Side-chain swaps in a minibinder against a GNAT family acetyltransferase

The binder covers a surface of an Umboniibacter GNAT family acetyltransferase where several helices and their adjoining loops surround a stretch of β-strand. This surface mixes aromatic and aliphatic side chains with charged ones. All structures here are models, and every statement about binding rests on computation rather than experiment.

Target sequence: MRIYAAGLGDVPLIAPLFDSYRQFYQCQSDIAAATSYLYERLAADECHVFAAEHEGRIVGFTLLYASYCSLALMPIYILYDLYVDASARRLSVASKLMTAAEEFAKERGACRIQLETNHSNTTAIKLYETRGYELDTVYRAYIREFA

Starting binder, 94 residues in four helices: SSPFEGLSPFQRPRKQRQMAQEMQMLDLLIAMDDEDELRRLFGSLNSAALDQLIEIIELHNRMQPSEELEELLAIARSVREEFRRTGAGDDSSN

The two are predicted to dock like this:
């Protein structure tokens, strides 16, 4: 099993799995839209994708969005999606993808990598803390939806 | 029952993201691939948090059954039984 940073040429291989991920959570299938979304974000350096390949097939991915800390003048990365095909769960894919994302952020000189989880999911909170993530106790996120 | 039942068009995307994040956590737990490490993590939870974890595993296993989720569930239930027998996890600081 191999973990690698996806380039523009890899989008056709990853887009079907990205579309499957969306469908599993009851989004409508649209491989063309998923492909365009990934191309546009990768081409603009707005996202970074790490793929897991096993026996010639993509079995997982993680997607990071790039952001910035204006006061530090440094990038930050947001670990936004992590998906593992059910057939590959015994291969430690999720852990390896997460490690690849963390190492990428360090290599890019980011001041941090961050993620979100449900504030009431105690298990997830403890799990991420064991990996060295710290809870943000200073700031709240406020959301205004545009319907 | 479906986790999406009864949700408005505005609630549904938040539930979709919550479900995806839950499975992301479960995949990381499976990737630990070390029962002793899992038992230590689960043993650090109080009873309410462990019950919540069990419910999350059960829901996702109903949506897409897998041996890995069954194994994780068995470990979580085993730790939950130890809580009942020993009184561990009853510290309700929550």
């Amino acid at each position: 099993m191999r973990i690698y940073a996806a380039g523009l040429g890899d989008v056709p291989l990853i887009a079907p799995l990205f579309d499957s991920y969306r469908q599993f959570y009851q989004c409508q299938s649209d491989i063309a839209a998923a492909t365009s979304y990934l191309y546009e974000r990768l081409a603009a350096d707005e996202c970074h994708v790490f793929a897991a390949e096993h026996e010639g097939r993509i079995v997982g991915f993680t997607l990071l969005y790039a952001s910035y800390c204006s006061l530090a003048l440094m990038p930050i990365y947001i670990l936004y999606d992590l998906y593992v095909d059910a057939s590959a769960r015994r291969l430690s894919v999720a852990s390896k993808l997460m490690t690849a994302a963390e190492e990428f952020a360090k290599e890019r000189g980011a001041c941090r990598i961050q993620l979100e989880t449900n504030h009431s999911n105690t298990t997830a909170i403890k799990l991420y803390e064991t990996r060295g993530y710290e809870l943000d106790t200073v700031y709240r996120a406020y959301i205004r939806e545009f319907a | 029952s479906s986790p999406f039942e009864g949700l408005s068009p505005f609630q549904r995307p938040r539930k979709q993201r919550q479900m995806a994040q839950e499975m992301q956590m479960l995949d990381l737990l499976i990737a630990m691939d070390d029962e002793d490490e899992l038992r230590r993590l689960f043993g650090s939870l109080n009873s309410a948090a462990l019950d919540q974890l069990i419910e999350i595993i059960e829901l996702h296993n109903r949506m897409q059954p897998s041996e890995e989720l069954e194994e994780l569930l068995a470990i979580a239930r085993s730790v939950r039984e130890e809580f009942r027998r020993t009184g561990a996890g009853d510290d309700s600081s929550n």

Each candidate is compared with the template, the best design up to that point. Residues belong to the binder unless attributed to the target.

1. Q24T + L29F, both in helix 1, sharply reduces predicted binding. In the template, Q24 lies against target L82 and L29 against target L127. The candidate cannot be placed reliably, so the shorter threonine, the bulkier phenylalanine or both could be responsible.

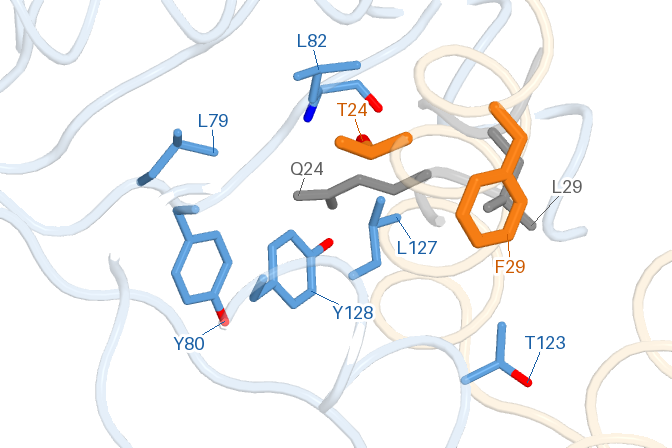
Q24T + L29F overlaid on the template's pose, with old side chains gray, new ones orange and target residues, including L82 and L127, blue. Each close-up shows one of several predicted models, with close polar atoms joined by dashes; the text follows the consensus of the predictions, so the two can differ.

2. L69A, in helix 4, is expected to hurt. The leucine only grazes target R89, alanine makes no lasting contact, and A31 loses its packing against target S95. So marginal a contact explains little; L69 may instead support the binder's own fold.

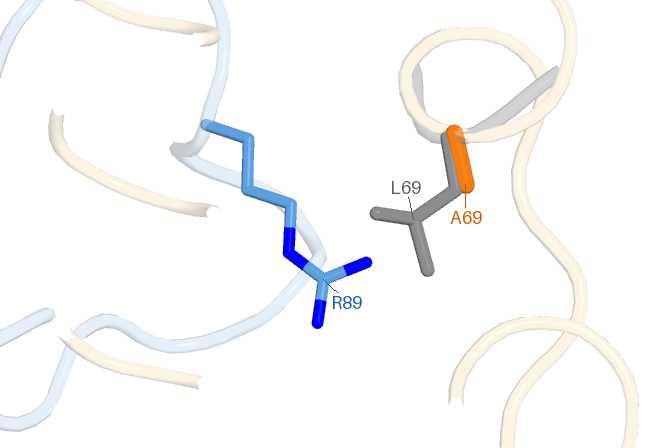
L69A beside target R89.

3. With A31D, in helix 1, predicted affinity increases. Aspartate keeps alanine's packing against target S92 and S95 and adds hydrogen bonds to the backbone of target A94 and S95. These lie in the first turn of a helix, where free amide groups probably welcome a carboxylate. The gain comes even though E67 and E68 lose their salt bridges to target R90. D31 enters the template.

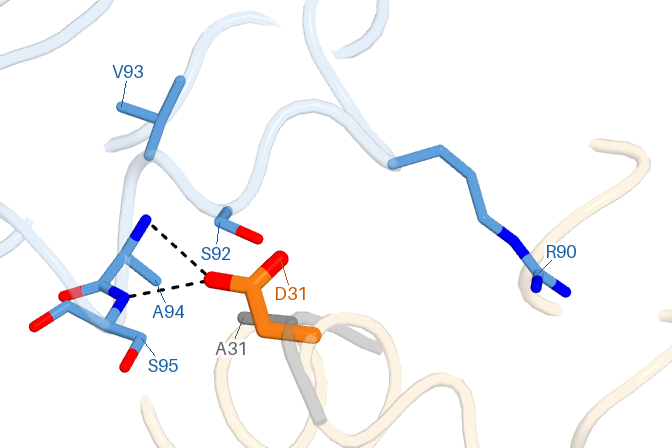
A31D with target S92, V93, A94 and S95.

4. M25R + D31N, both in helix 1, is predicted to be very harmful. No dependable pose emerges. Arginine brings charge to a position that rested on target T123, A124 and L127, while asparagine removes the charge facing the start of the target helix. Either could account for the loss.

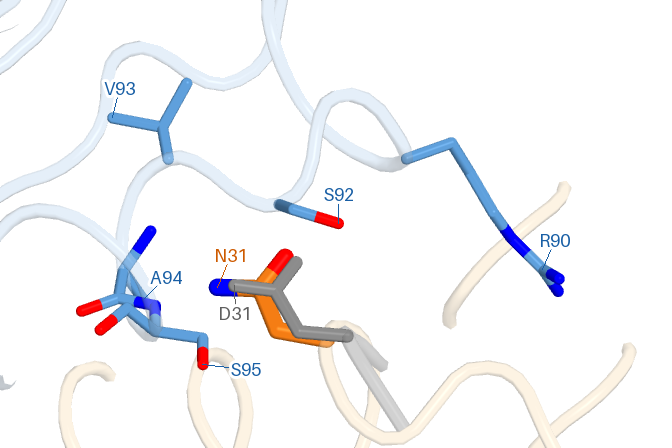
D31N superimposed on the template's pose, near target S92, A94 and S95.

5. For R17E + Q64L + E71Q, predicted binding is reduced. In helix 1, E17 still hydrogen-bonds to target Y80 but lacks arginine's packing there and its salt bridge to target E116. In helix 4, Q71 gives up the salt bridge to target R90, although E68 forms one. Loop residue 64 stays against target F24. The lost charge pairs are a plausible cause.

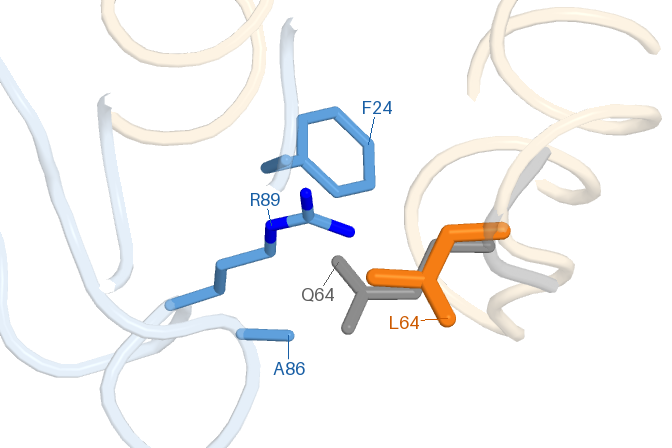
Q64L with target F24, A86 and R89.

6. P13R + A49D is expected to help. Position 13, in helix 1, has no persistent target contact before or after. In helix 3, D49 retains alanine's packing against target T122 and adds a hydrogen bond to it. That bond may explain the gain, but replacing a helical proline could also matter. Both swaps are carried forward.

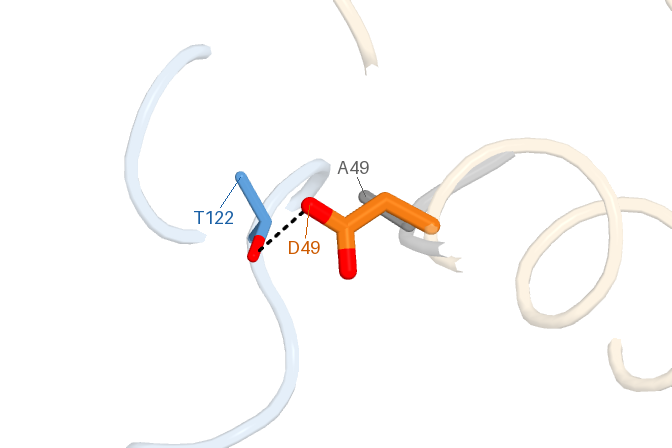
A49D next to target T122.

7. Predicted affinity decreases steeply with D27W + D31V + Q52E. In helix 1, tryptophan spreads over target L82, Y83, V84 and R89 but forfeits the salt bridge to R89. Valine cannot reproduce the hydrogen bonds from D31 to the backbone of target V93, A94 and S95. Position 52, in helix 3, remains peripheral. Added nonpolar contact apparently does not replace these polar interactions.

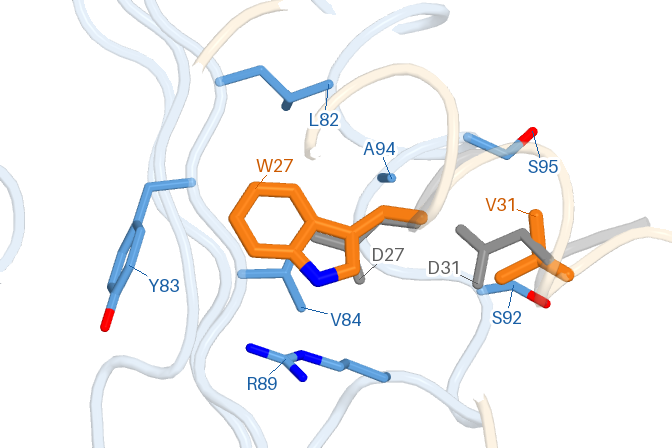
D27W and D31V among target L82, V84, R89, S92 and S95.

8. Q64E, in the loop after helix 3, leaves predicted binding essentially unchanged. Glutamate stays against target F24 and gains a salt bridge to target R89. That arginine already pairs with D27, so another partner may add little. The template keeps Q64.

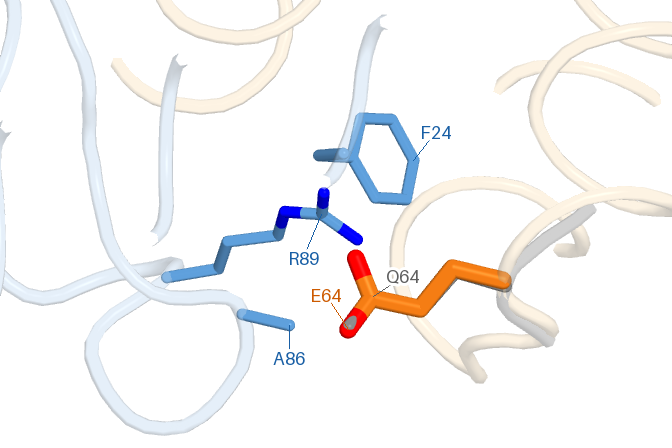
Q64E with target F24 and R89.

9. L45F + D49K is expected to hurt badly. In the loop before helix 3, phenylalanine keeps leucine's contacts with target T122 and K126 and also reaches target T123. K49 still touches target T122 but loses the hydrogen bond. That loss, a positive charge near target K126, or crowding by the ring could each contribute.

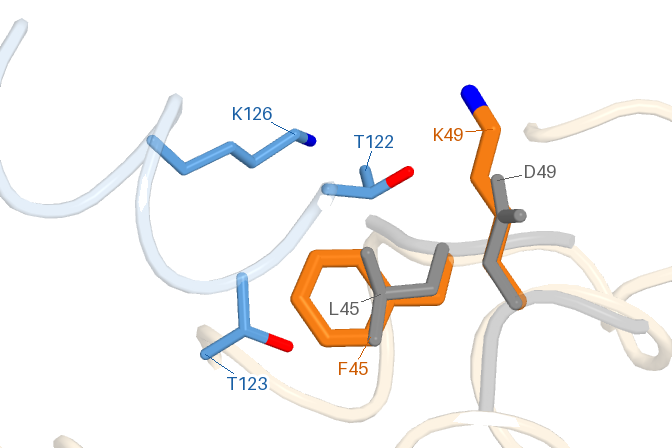
L45F + D49K beside target T122, T123 and K126.

10. A20L, in helix 1, is predicted to be harmful. Leucine meets the same target rings as alanine, Y21 and Y25, so the contacts show no obvious loss. The space against these tyrosines probably suits a methyl group better than a larger, branched side chain.

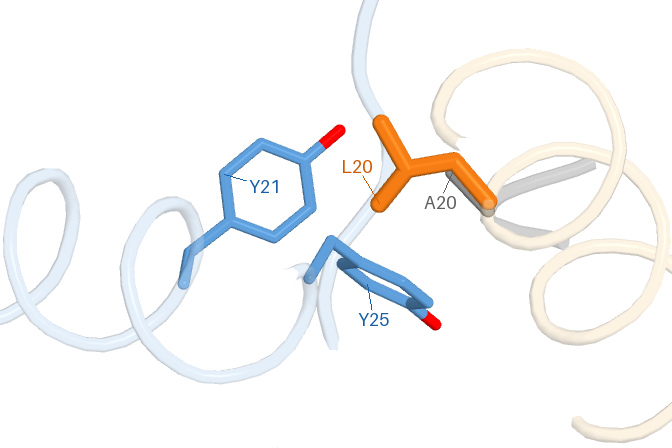
A20L against target Y21 and Y25.

11. F4L + L53F is predicted to be harmless, though no better. Position 4, in the N-terminal loop, still rests on target Q26, and position 53, in helix 3, on target T123. Both sites seem to accept aliphatic or aromatic groups, unless opposing effects cancel. Neither swap is kept.

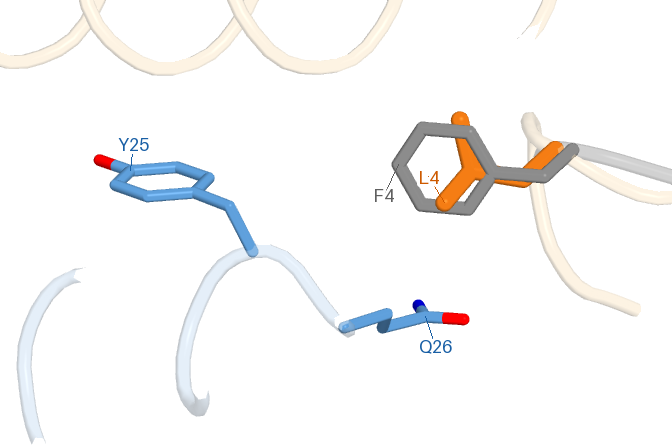
F4L near target Y25 and Q26.

12. With R17E alone, predicted affinity decreases. Arginine lies against target Y80 in this template, whereas glutamate scarcely reaches it. The shorter side chain also brings negative charge near target D81, which is probably unfavorable. This swap could therefore account for at least part of the loss in candidate 5.

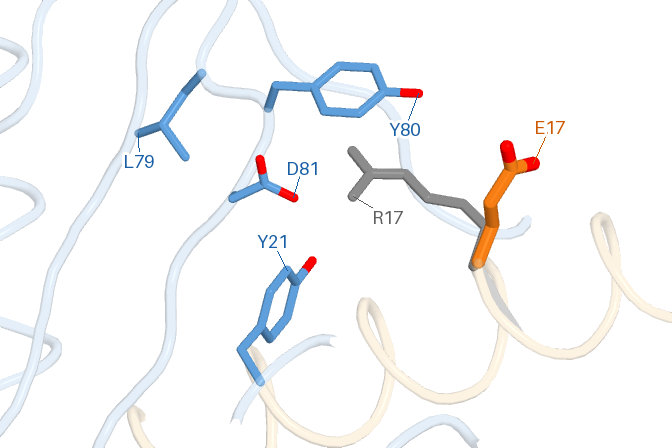
R17E with target Y21, Y80 and D81.

13. Under F4Q + L29N, predicted binding is greatly reduced. Polar amides replace the nonpolar groups that met target Q26 and L127, and the model finds no trustworthy pose. Position 29 also changed in candidate 1, with a similar result, which hints at a need for leucine, though neither candidate isolates it.

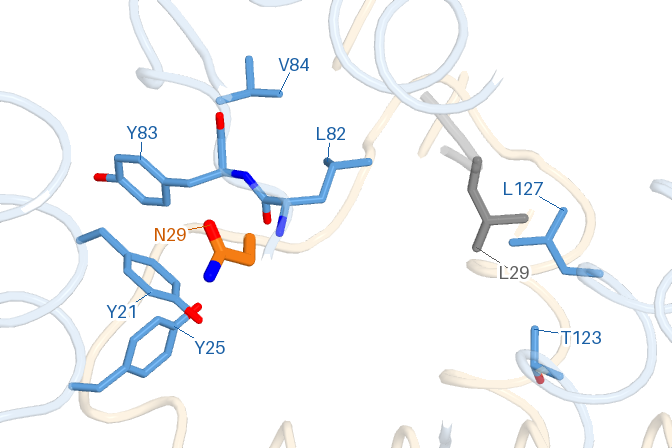
L29N laid onto the template's pose, with target T123 and L127.

14. D27T + Q52R is expected to hurt. Threonine preserves the contact with target V84 but not the salt bridge to target R89, and D31 loses its hold on target S95. R52 gains packing and a backbone hydrogen bond at target S120, apparently too little to compensate. As in candidate 7, the loss accompanies removal of D27, but position 52 changes both times too.

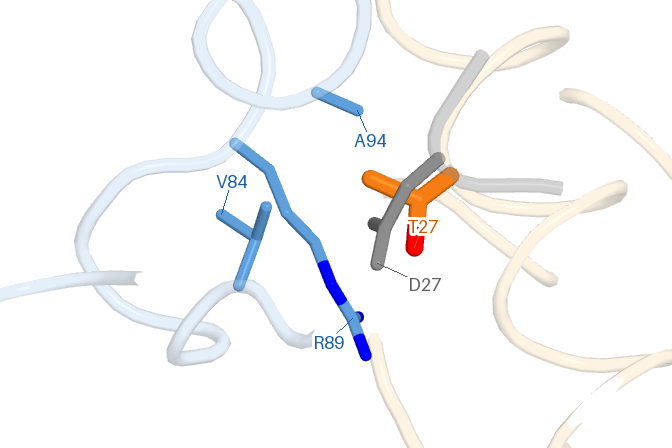
D27T with target V84, R89 and A94.

15. Predicted affinity decreases markedly for Q16L + L28K, both in helix 1. L16 still lies on target Y25 but cannot hydrogen-bond to its backbone. L28 fills a largely nonpolar pocket lined by target A94, S95, M98, L127 and Y128, of which lysine retains only L127. D31 also loses its bonds to target V93 and A94. A charge poorly suited to the pocket is the likeliest cause.

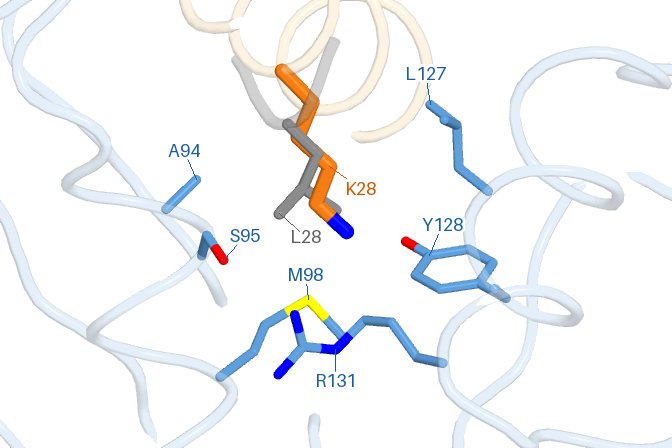
L28K among target A94, S95, M98, L127 and Y128.

16. With F4Y + L50I + H60F, predicted binding is improved. Tyrosine keeps the contact with target Q26, and position 50, in helix 3, has no stable target contact in either form. Later in that helix, F60 settles against target F24 and Y25, which histidine did not steadily touch. This aromatic packing is the most evident explanation, though it is not tested separately here. All three swaps join the template.

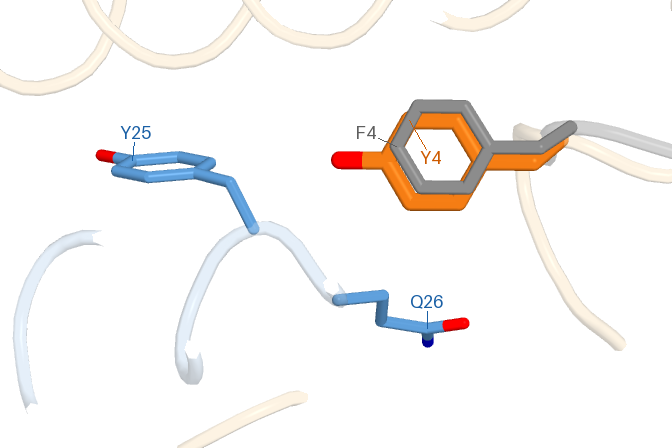
F4Y near target Y25 and Q26.

17. F10K, in helix 1, has little effect on predicted binding. Lysine lies against target E145 as phenylalanine did, while R14 gains a salt bridge to that glutamate and R13 a hydrogen bond to the backbone of target A147. The target's C-terminal tail may be too mobile for such contacts to matter much. The template keeps F10.

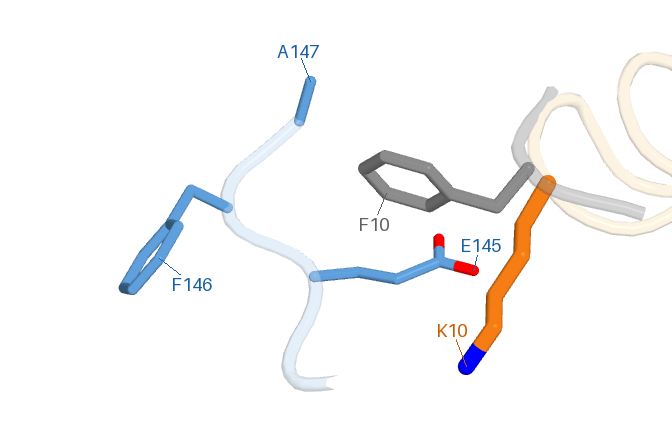
F10K beside target E145, F146 and A147.

18. F60V is predicted to be harmful. The packing against target F24 and Y25 disappears, presumably because valine is too short to reach them. This single swap supports a contribution from the ring introduced in candidate 16.

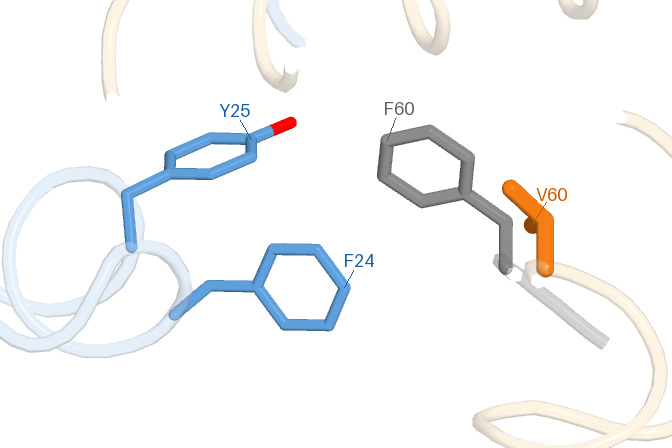
F60V with target F24 and Y25.

The best design is candidate 16, which carries F4Y + P13R + A31D + A49D + L50I + H60F. Its predicted binding is greatly improved over the starting binder, and its interface is modelled with confidence.

Final binder: SSPYEGLSPFQRRRKQRQMAQEMQMLDLLIDMDDEDELRRLFGSLNSADIDQLIEIIELFNRMQPSEELEELLAIARSVREEFRRTGAGDDSSN

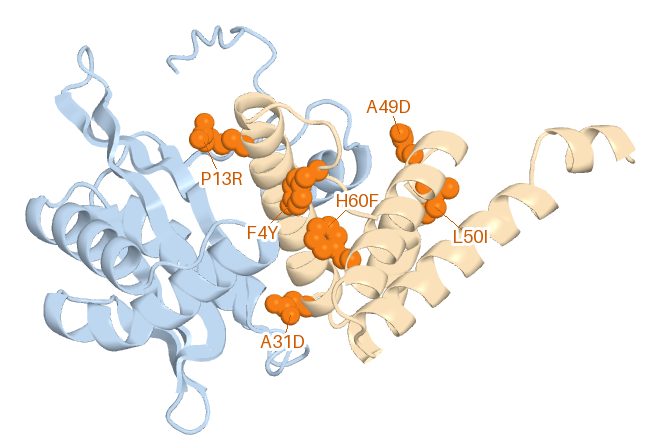
The final complex, with the target pale blue, the binder pale orange and side chains that differ from the start as orange spheres.

The predictions favor a binder whose helix 1 carries most of the interface. Nonpolar M25, L28 and L29 cover the patch around target L127, with L28 in the pocket by target M98 and Y128. Charged or polar replacements here accompany large predicted losses, although always alongside another swap.

Single swaps give firmer guidance. They favor aspartate at 31 for the backbone at the start of the target's V93–S95 helical turn, and arginine over glutamate at 17 near target Y80. The target's aromatic cluster of Y21, F24 and Y25 suits a small alanine at 20 and a large phenylalanine at 60. L69 is best retained despite its slight contact.

Combined swaps suggest keeping D27 for target R89 and D49 for target T122, while positions 10 and 64 tolerate the charges tried without predicted gain. The changes to avoid are charge in the nonpolar patch, bulk at 20, shortening at 60, and loss of the acidic side chains at 27, 31 and 49.